# Mutations in a minibinder against a Polaribacter lipocalin-like protein

The site on this lipocalin-like domain-containing protein, from an unclassified Polaribacter, posed a mixed chemical problem. Aromatic and aliphatic side chains lay among charged groups and exposed backbone, much of it in loops, so a binder had to cover nonpolar surface without leaving buried polar groups unpaired.

Target sequence: MFFLFFISFNLNSQNINENLIGVWSFKSNLSKNHFILSKEDSLTIKNIGYQFLENKKLIVRHFVNTRICMMSDLRFKNYKKGSWKIENDILSITWLKNKNNIKEKWIIYNCSREELEIKIIDYQIKN

Starting minibinder, 76 residues: EEVMQLPPISNNQQAYKVGEYIVIFEGEDILKGLAKEIDVAVYSEDGKALYKATTTEKDTYENAAKYVRKYKKKVQ

Backbone model:
């Protein structure tokens, strides 16, 4: 079974669009902007998460914008207006966080059904 | 204590996960490394605000861990 597992692993890297579908949260950080994400059951976790949908839509669970000088508790919200596409191992992400249009680009190094390794190479916030 | 960068929050905020804590640094253009005066806050994993300070120190992995240690020392 290990031979088939290695072959399946390589095929999963080529089938990124399928394996990416679902909910991902940030598990560990290999270096600056270089992350390992893990598959989750839902976005109801107390963490930042990205849900990639089959119709190229995207839901992002993220911190609500709050000035820390106010010592208000952190809140999380699901932002339901986002989209994604993949071209040449580059994942392009656009989502709306209130008035902010956020654009991200990730290099995908590996995407199995349960583990996603990426580096965020571009992050732009436009009001 | 293991420190993980979190993905960007905004142009003015950089966040880290330090064990079961979240540390957020806030300063003008902090993602560009230009901020001179930085607010820092420590939160529980559930988001409860625990500790706040102002610093001229950089928003590094090491300093995120330092502020968690400062909080723990304060509540001792």
């Amino acid at each position: 079974m290990f031979f088939l597992f290695f072959i399946s692993f390589n095929l999963n890297s080529q089938n990124i669009n399928e394996n990416l579908i679902g909910v991902w949260s940030f598990k560990s950080n290999l270096s600056k902007n270089h992350f390992i994400l893990s598959k989750e059951d839902s976005l109801t976790i107390k963490n930042i998460g990205y849900q990639f949908l089959e119709n190229k839509k995207l839901i992002v669970r993220h911190f609500v914008n709050t000035r820390i000088c106010m010592m208000s508790d952190l809140r999380f919200k699901n932002y339901k207006k986002g989209s994604w596409k993949i071209e040449n191992d580059i994942l392009s992400i656009t989502w709306l966080k209130n008035k902010n249009n956020i654009k991200e680009k990730w290099i995908i190094y590996n995407c199995s059904r349960e583990e996603l390794e990426i580096k965020i190479i571009d992050y732009q916030i436009k009001n | 204590e293991e420190v993980m960068q979190l993905p960007p929050i905004s142009n003015n905020q950089q966040a880290y996960k330090v064990g079961e804590y979240i540390v957020i640094f806030e300063g003008e253009d902090i993602l560009k490394g230009l901020a001179k005066e930085i607010d820092v806050a420590v939160y529980s994993e559930d988001g409860k605000a625990l500790y706040k300070a102002t610093t001229t120190e950089k928003d590094t992995y090491e300093n995120a861990a330092k502020y968690v240690r400062k909080y723990k020392k304060k509540v001792q």

Nothing was measured: all structures and effects on binding were computed. Each mutant of the binder was compared with the parent sequence, meaning the most favorable design up to that point.

1. Ala49→Tyr changed a binder loop residue that lay against target Met71 and hydrogen-bonded through its backbone to target Asp73. The mutant was predicted to bind more strongly and became the parent sequence. Tyr49 kept both contacts and binder Lys52 reached target Ile68, although contacts with target Asn29 and Lys46, including a salt bridge, were lost elsewhere. The ring probably covered the methionine more fully than a methyl group could.

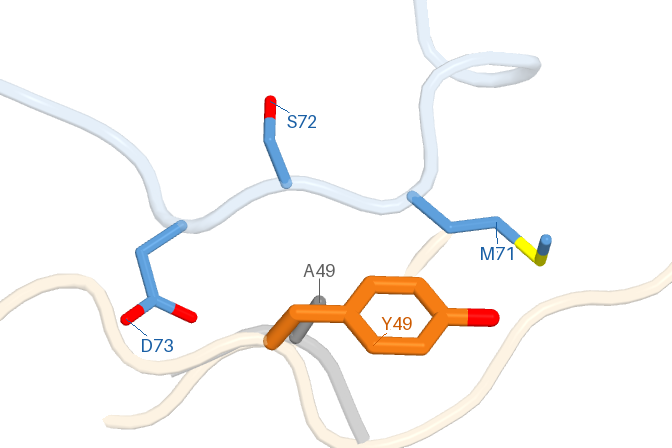
Ala49→Tyr beside target Met71, Ser72 and Asp73, with the old side chain gray, the new one orange and target residues blue. The close-ups each come from a single predicted structure, whose polar contacts are dashed; the text follows the consensus of the predictions, so the two can differ.

2. Met4→Leu altered the binder's first strand where it rested on target Phe26, Lys27 and Ser28. For predicted binding, the mutation was neutral, and it was not kept. Leucine met the same residues, suggesting that either nonpolar side chain could serve, while binder Lys52 lost touch with target Met71.

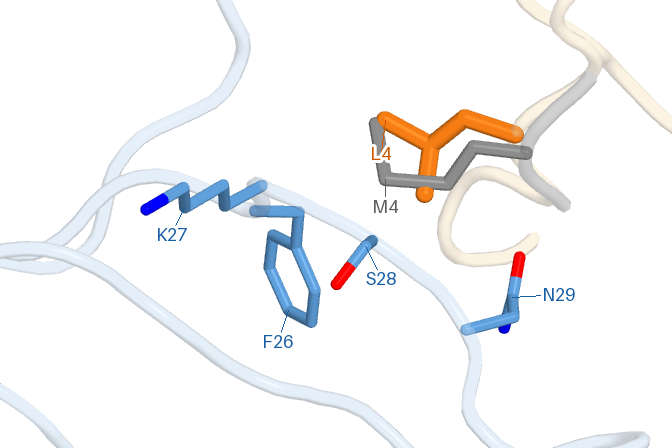
Met4→Leu beside target Phe26, Lys27, Ser28 and Asn29.

3. Gln5→Ile + Glu26→Asp changed the binder's first and third strands. Gln5 had hydrogen-bonded to target Asn29 and Asn33 and touched Phe35. Glu26 had lain against target Arg67 and Ile68, forming a salt bridge with the former and a hydrogen bond to the latter's backbone. As modelled, the mutant plausibly bound worse, and it was dropped. Ile5 touched target Lys32 and Phe35 but lost the Asn33 bonds. Asp26 kept the salt bridge without the backbone bond, and binder Ile24 and Asp39 also left target Ile68. Either mutation could have been responsible.

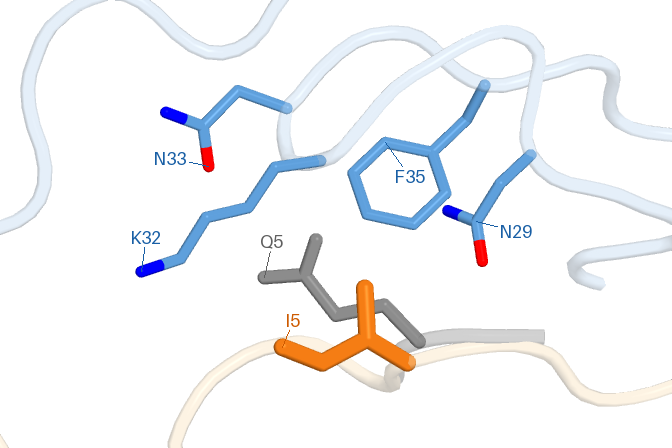
Gln5→Ile beside target Asn29, Lys32, Asn33 and Phe35.

4. Lys17→His + Glu26→Leu replaced a second-strand lysine with no lasting target contact and the glutamate that held target Arg67 and Ile68. Calculations indicated that the pair disfavored complex formation, so the parent sequence stood. His17 hydrogen-bonded to target Asn47, but Leu26 found no stable partner, and binder Asp39, Ala41 and Lys52 all lost target Ile68. Removing the carboxylate may have released this part of the target, though its effect was not isolated.

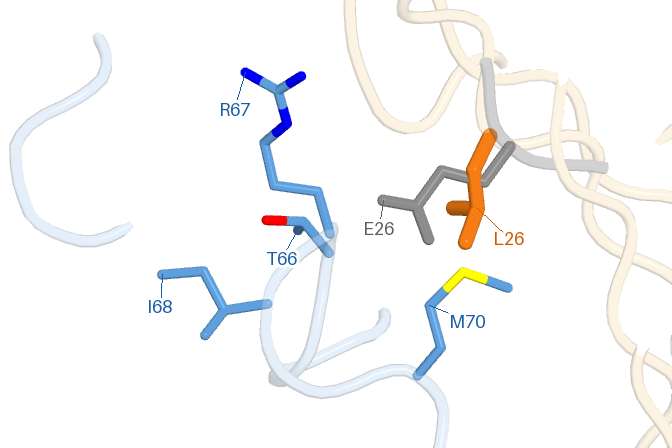
Glu26→Leu beside target Thr66, Arg67, Ile68 and Met70.

5. Val3→Asn + Tyr49→Val changed a first-strand residue that grazed target Asn29 and the loop tyrosine at target Met71 and Asp73. The pair was predicted to render the binder far less potent at binding and was discarded. Asn3 made no persistent contact, while Val49 retained the tyrosine's partners. Reduced coverage of the methionine may have contributed, but the contacts did not explain so large a loss.

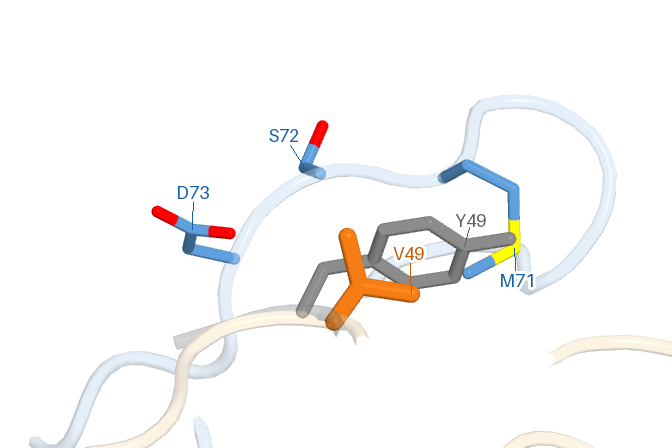
Tyr49→Val beside target Met71, Ser72 and Asp73.

6. Pro8→Leu replaced a binder loop residue that leaned on target Tyr123 and made backbone hydrogen bonds to it and to target His62. The computed strength of binding persisted, and proline stayed. Leu8 lost the histidine bond but preserved both interactions with the tyrosine, which apparently did not require a proline ring.

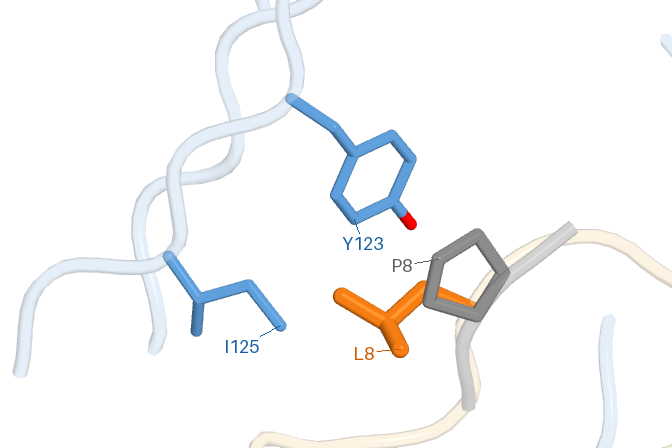
Pro8→Leu beside target Tyr123 and Ile125.

7. Glu26→Trp + Gly47→Tyr enlarged the binder's partner for target Arg67 and Ile68, along with a loop glycine bonded backbone to backbone with target Leu74. The mutant was predicted to bind less strongly and was set aside. Tyr47 kept that bond and added contacts with target Lys46, Phe63, Leu74 and Phe76. Trp26 touched target Ile68 and Met70 but made neither of the glutamate's polar interactions, and binder Leu6 lost target Phe63. The losses seemingly outweighed the new packing.

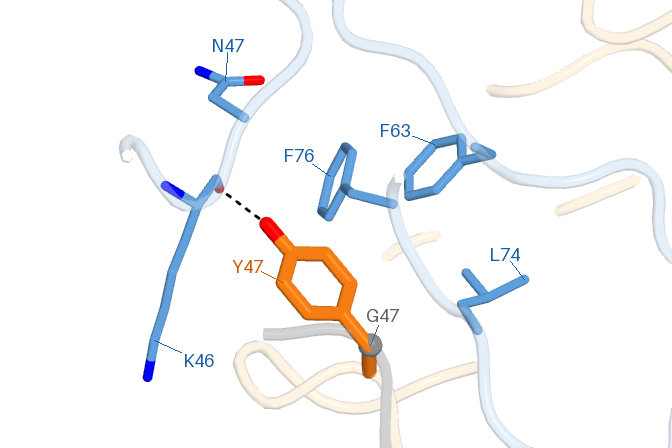
Gly47→Tyr among target Lys46, Asn47, Phe63, Leu74 and Phe76.

8. Tyr49→Arg put a charge at the binder loop position that covered target Met71 and bonded to Asp73. For modelled binding it was detrimental, and tyrosine stayed. Arg49 kept the backbone bond and added hydrogen bonds to the backbone of target Ile68 and Met70, but neither it nor binder Lys52 lay against target Met71. Nonpolar coverage was probably worth more here than extra hydrogen bonds.

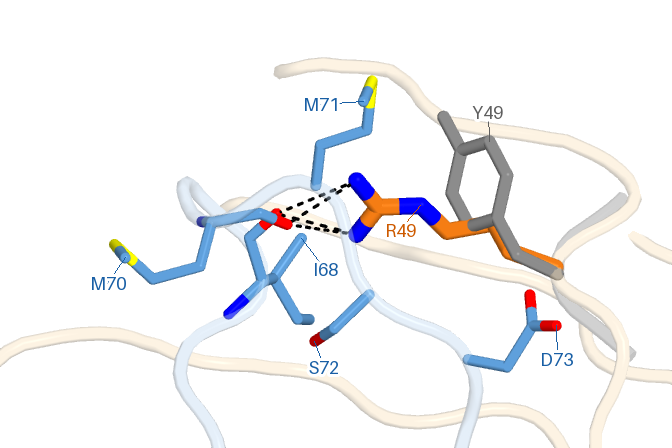
Tyr49→Arg beside target Ile68, Met70, Met71 and Asp73.

9. Ala15→Tyr enlarged a second-strand binder residue that only brushed target Phe63. With tyrosine in place, the modelled binder plausibly bound worse, so alanine was retained. The ring met target His62 and Phe63, yet binder Gln5 lost its hold on target Asn33 and Phe35. The added bulk may have shifted how the binder sat.

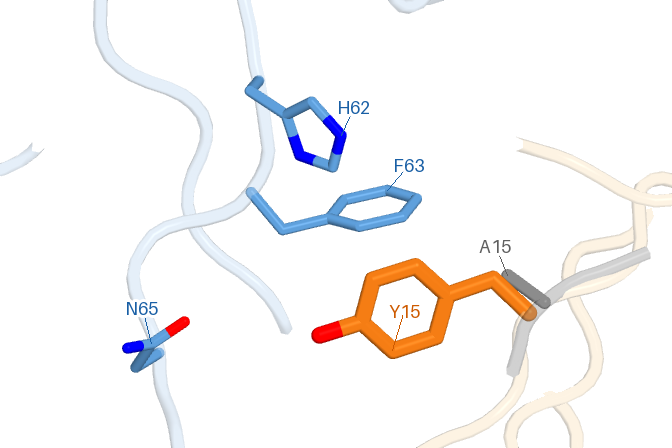
Ala15→Tyr beside target His62, Phe63 and Asn65.

10. Glu45→Asp shortened a binder loop residue in marginal contact with target Lys46. Calculations indicated that it was neutral toward complex formation, and it was not adopted. Asp45 stayed just as peripheral, suggesting that side-chain length mattered little there.

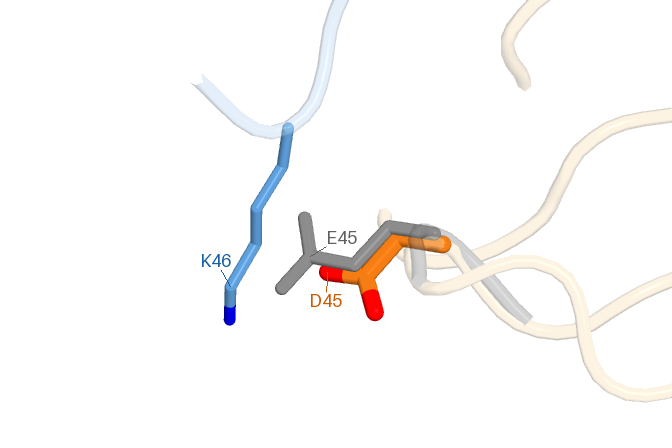
Glu45→Asp near target Lys46.

11. Glu45→Lys reversed the charge of the same binder residue at the edge of target Lys46. The mutant was expected to be about equally potent at binding, leaving the parent sequence unchanged. Lys45 had no regular partner, while binder Asp46 regained its salt bridge to target Lys46. Position 45 appeared to contribute little with either charge.

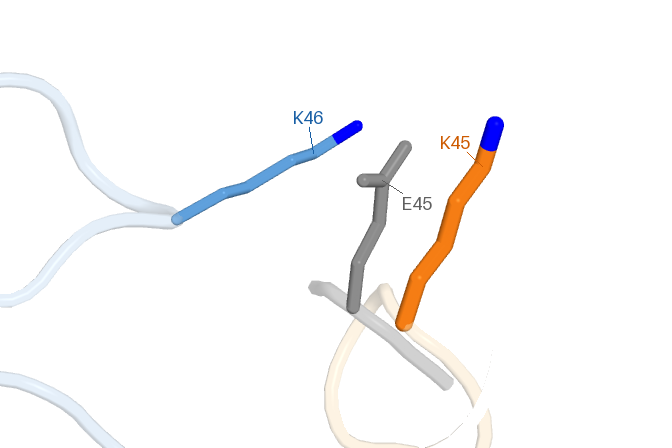
Glu45→Lys near target Lys46.

12. Glu26→Asp + Ala41→Ser shortened the binder's link to target Arg67 and Ile68 and added a hydroxyl to a fourth-strand residue touching that isoleucine. Predicted binding strength shrank sharply, and the pair was rejected. Asp26 still touched target Ile68 but lost both polar interactions, while binder Ser41, Asp39 and Lys52 disengaged from the isoleucine. Shorter reach and added polarity may together have disrupted its seat.

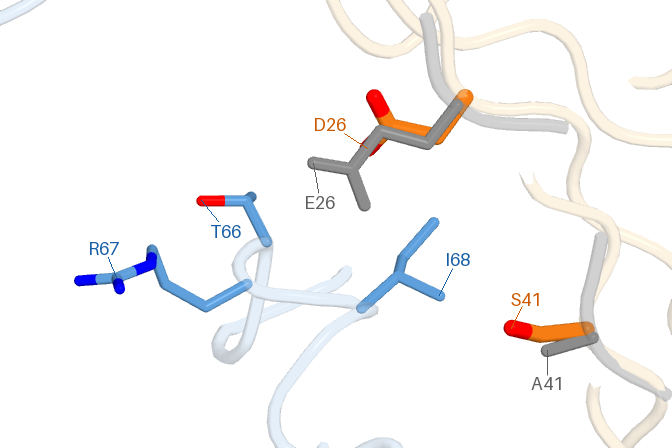
Glu26→Asp + Ala41→Ser beside target Thr66, Arg67 and Ile68.

13. Ala41→Glu introduced a longer, charged side chain where the binder's methyl group met target Ile68. This mutant was computed to bind less strongly and was not kept. Glu41 only skimmed the isoleucine, binder Ile24 lost it, and binder Glu26 lost its salt bridge to target Arg67. The position probably suited a small nonpolar residue, consistent with the serine-containing mutant.

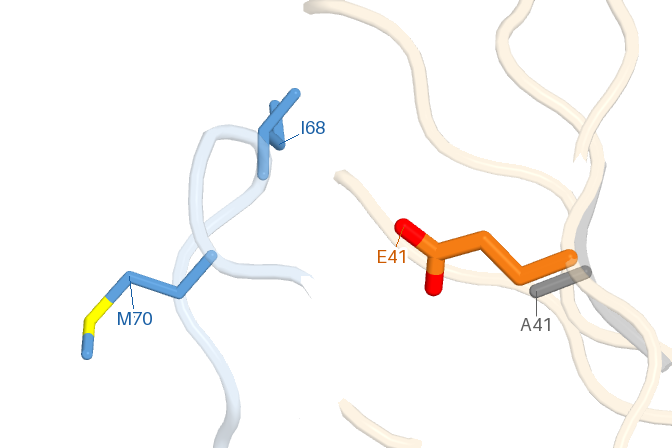
Ala41→Glu beside target Ile68 and Met70.

14. Glu26→Asp + Lys48→Arg preserved charge at both binder positions, the first engaged with target Arg67 and Ile68, the second in a loop just reaching target Asp73. For predicted binding the pair was detrimental, and it was dropped. Arg48 remained marginal, while Asp26 touched target Ile68 without the salt bridge or hydrogen bond. Aspartate's shorter reach offered a possible explanation, although neither mutation was examined alone.

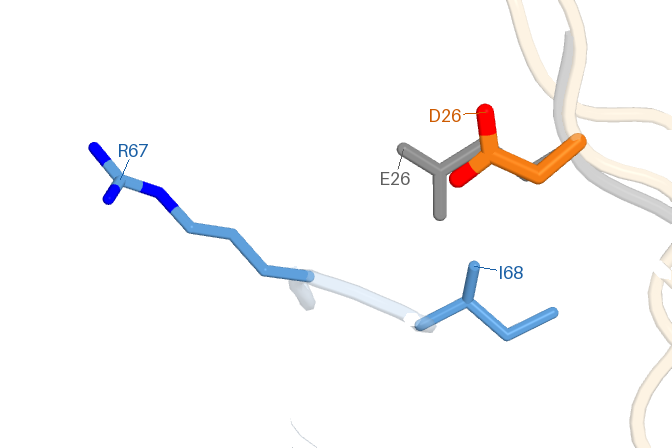
Glu26→Asp beside target Arg67 and Ile68.

15. Pro8→Trp + Glu26→Phe placed aromatic rings where the binder had met target His62 and Tyr123, and target Arg67 and Ile68, respectively. In the predictions the mutant plausibly bound worse, and the parent sequence was retained. Trp8 merely grazed target His62, and the new phenylalanine lay on target Met70. Binder Ile24 and Asp39 lost target Ile68, and binder Gln13 lost its bond to target Thr66. Both regions appeared disturbed, so either mutation could have contributed.

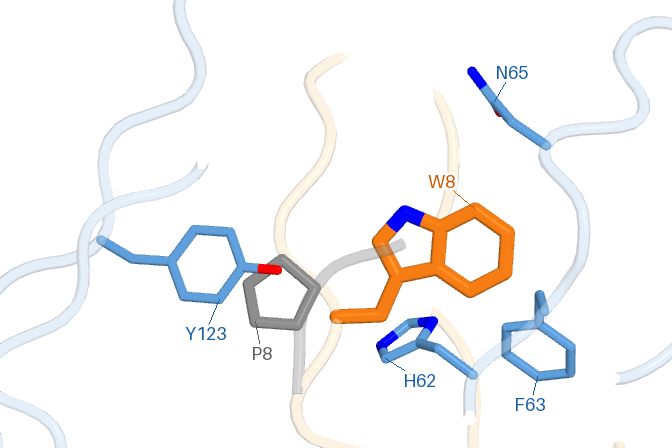
Pro8→Trp among target His62, Phe63, Asn65 and Tyr123.

16. Leu6→Tyr + Asp39→Glu changed a binder loop residue resting on target Phe63 and a fourth-strand residue against target Ile68. Calculations indicated that the pair favored complex formation, and the mutant became the parent sequence. Both contacts survived, and Tyr6 also touched target Ile48 and hydrogen-bonded to target Asn47. Binder Pro7 gained target Phe35, while binder Gln5 lost it and target Asn33. Tyrosine's ring and hydroxyl plausibly suited this mixed patch, but the longer Glu39 may also have helped.

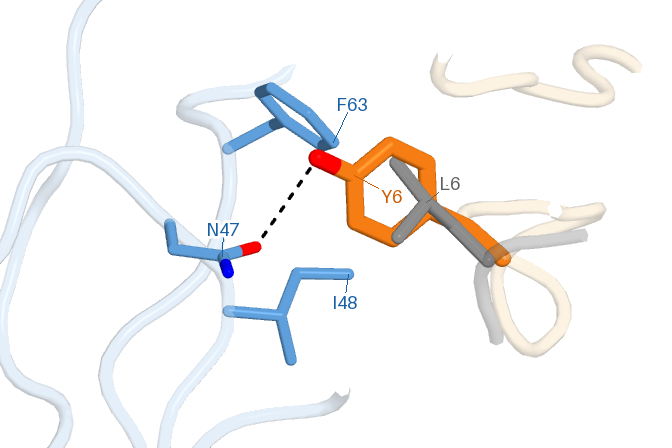
Leu6→Tyr beside target Asn47, Ile48 and Phe63.

17. Met4→Leu recurred in the new parent sequence, where the methionine still lay along target Phe26, Lys27 and Ser28. It was predicted to leave the binder about equally potent and was not carried forward. Leu4 kept those partners and added target Phe35, while binder Tyr61 lost its hydrogen bond to target Asn29. The two nonpolar side chains again seemed interchangeable.

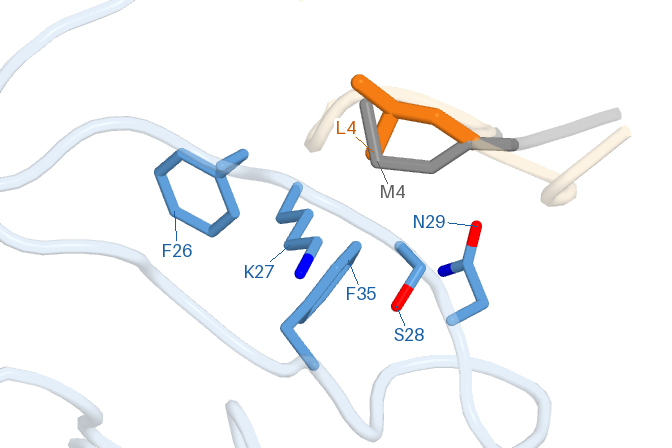
Met4→Leu beside target Phe26, Lys27, Ser28, Asn29 and Phe35.

The best design overall was mutant 16, carrying Leu6→Tyr + Asp39→Glu + Ala49→Tyr. It was predicted to bind far better than the starting design, and its interface was modelled with confidence.

Final sequence: EEVMQYPPISNNQQAYKVGEYIVIFEGEDILKGLAKEIEVAVYSEDGKYLYKATTTEKDTYENAAKYVRKYKKKVQ

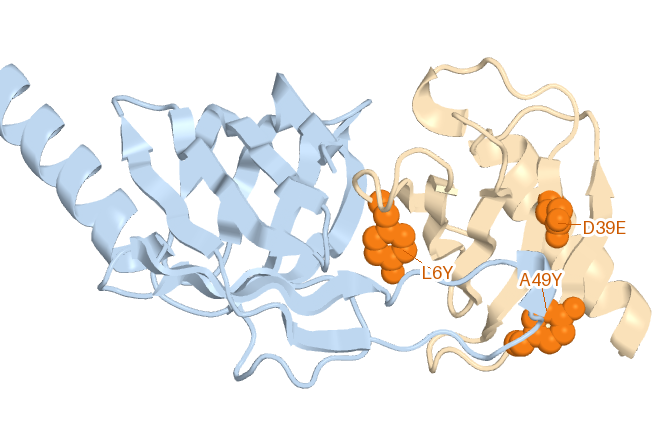
The whole final complex, with the target pale blue, the binder pale orange and the side chains that differ from the start as orange spheres.

The predictions favored a binder that cradled target Ile68 with Ile24, Glu39, Lys52 and a small nonpolar Ala41, while Glu26 paired with target Arg67 and the isoleucine's backbone. They preferred tyrosine at binder position 49, over target Met71. They also favored tyrosine at binder position 6, against target Asn47, Ile48 and Phe63, though it was seen only together with Glu39. Binder Pro7, Ile9, Ile22 and Tyr43 supplied further nonpolar contact but were never varied. Leucine was tolerated at binder positions 4 and 8, as was either charge at 45.

The predictions argued against a bulky ring at binder position 15, a long charged residue at 41 and arginine at 49. Every mutant lacking binder Glu26 also fared worse, although each carried a second mutation. In general, the predictions favored added contact only where the binder also kept its hold on target Arg67, Ile68 and Met71.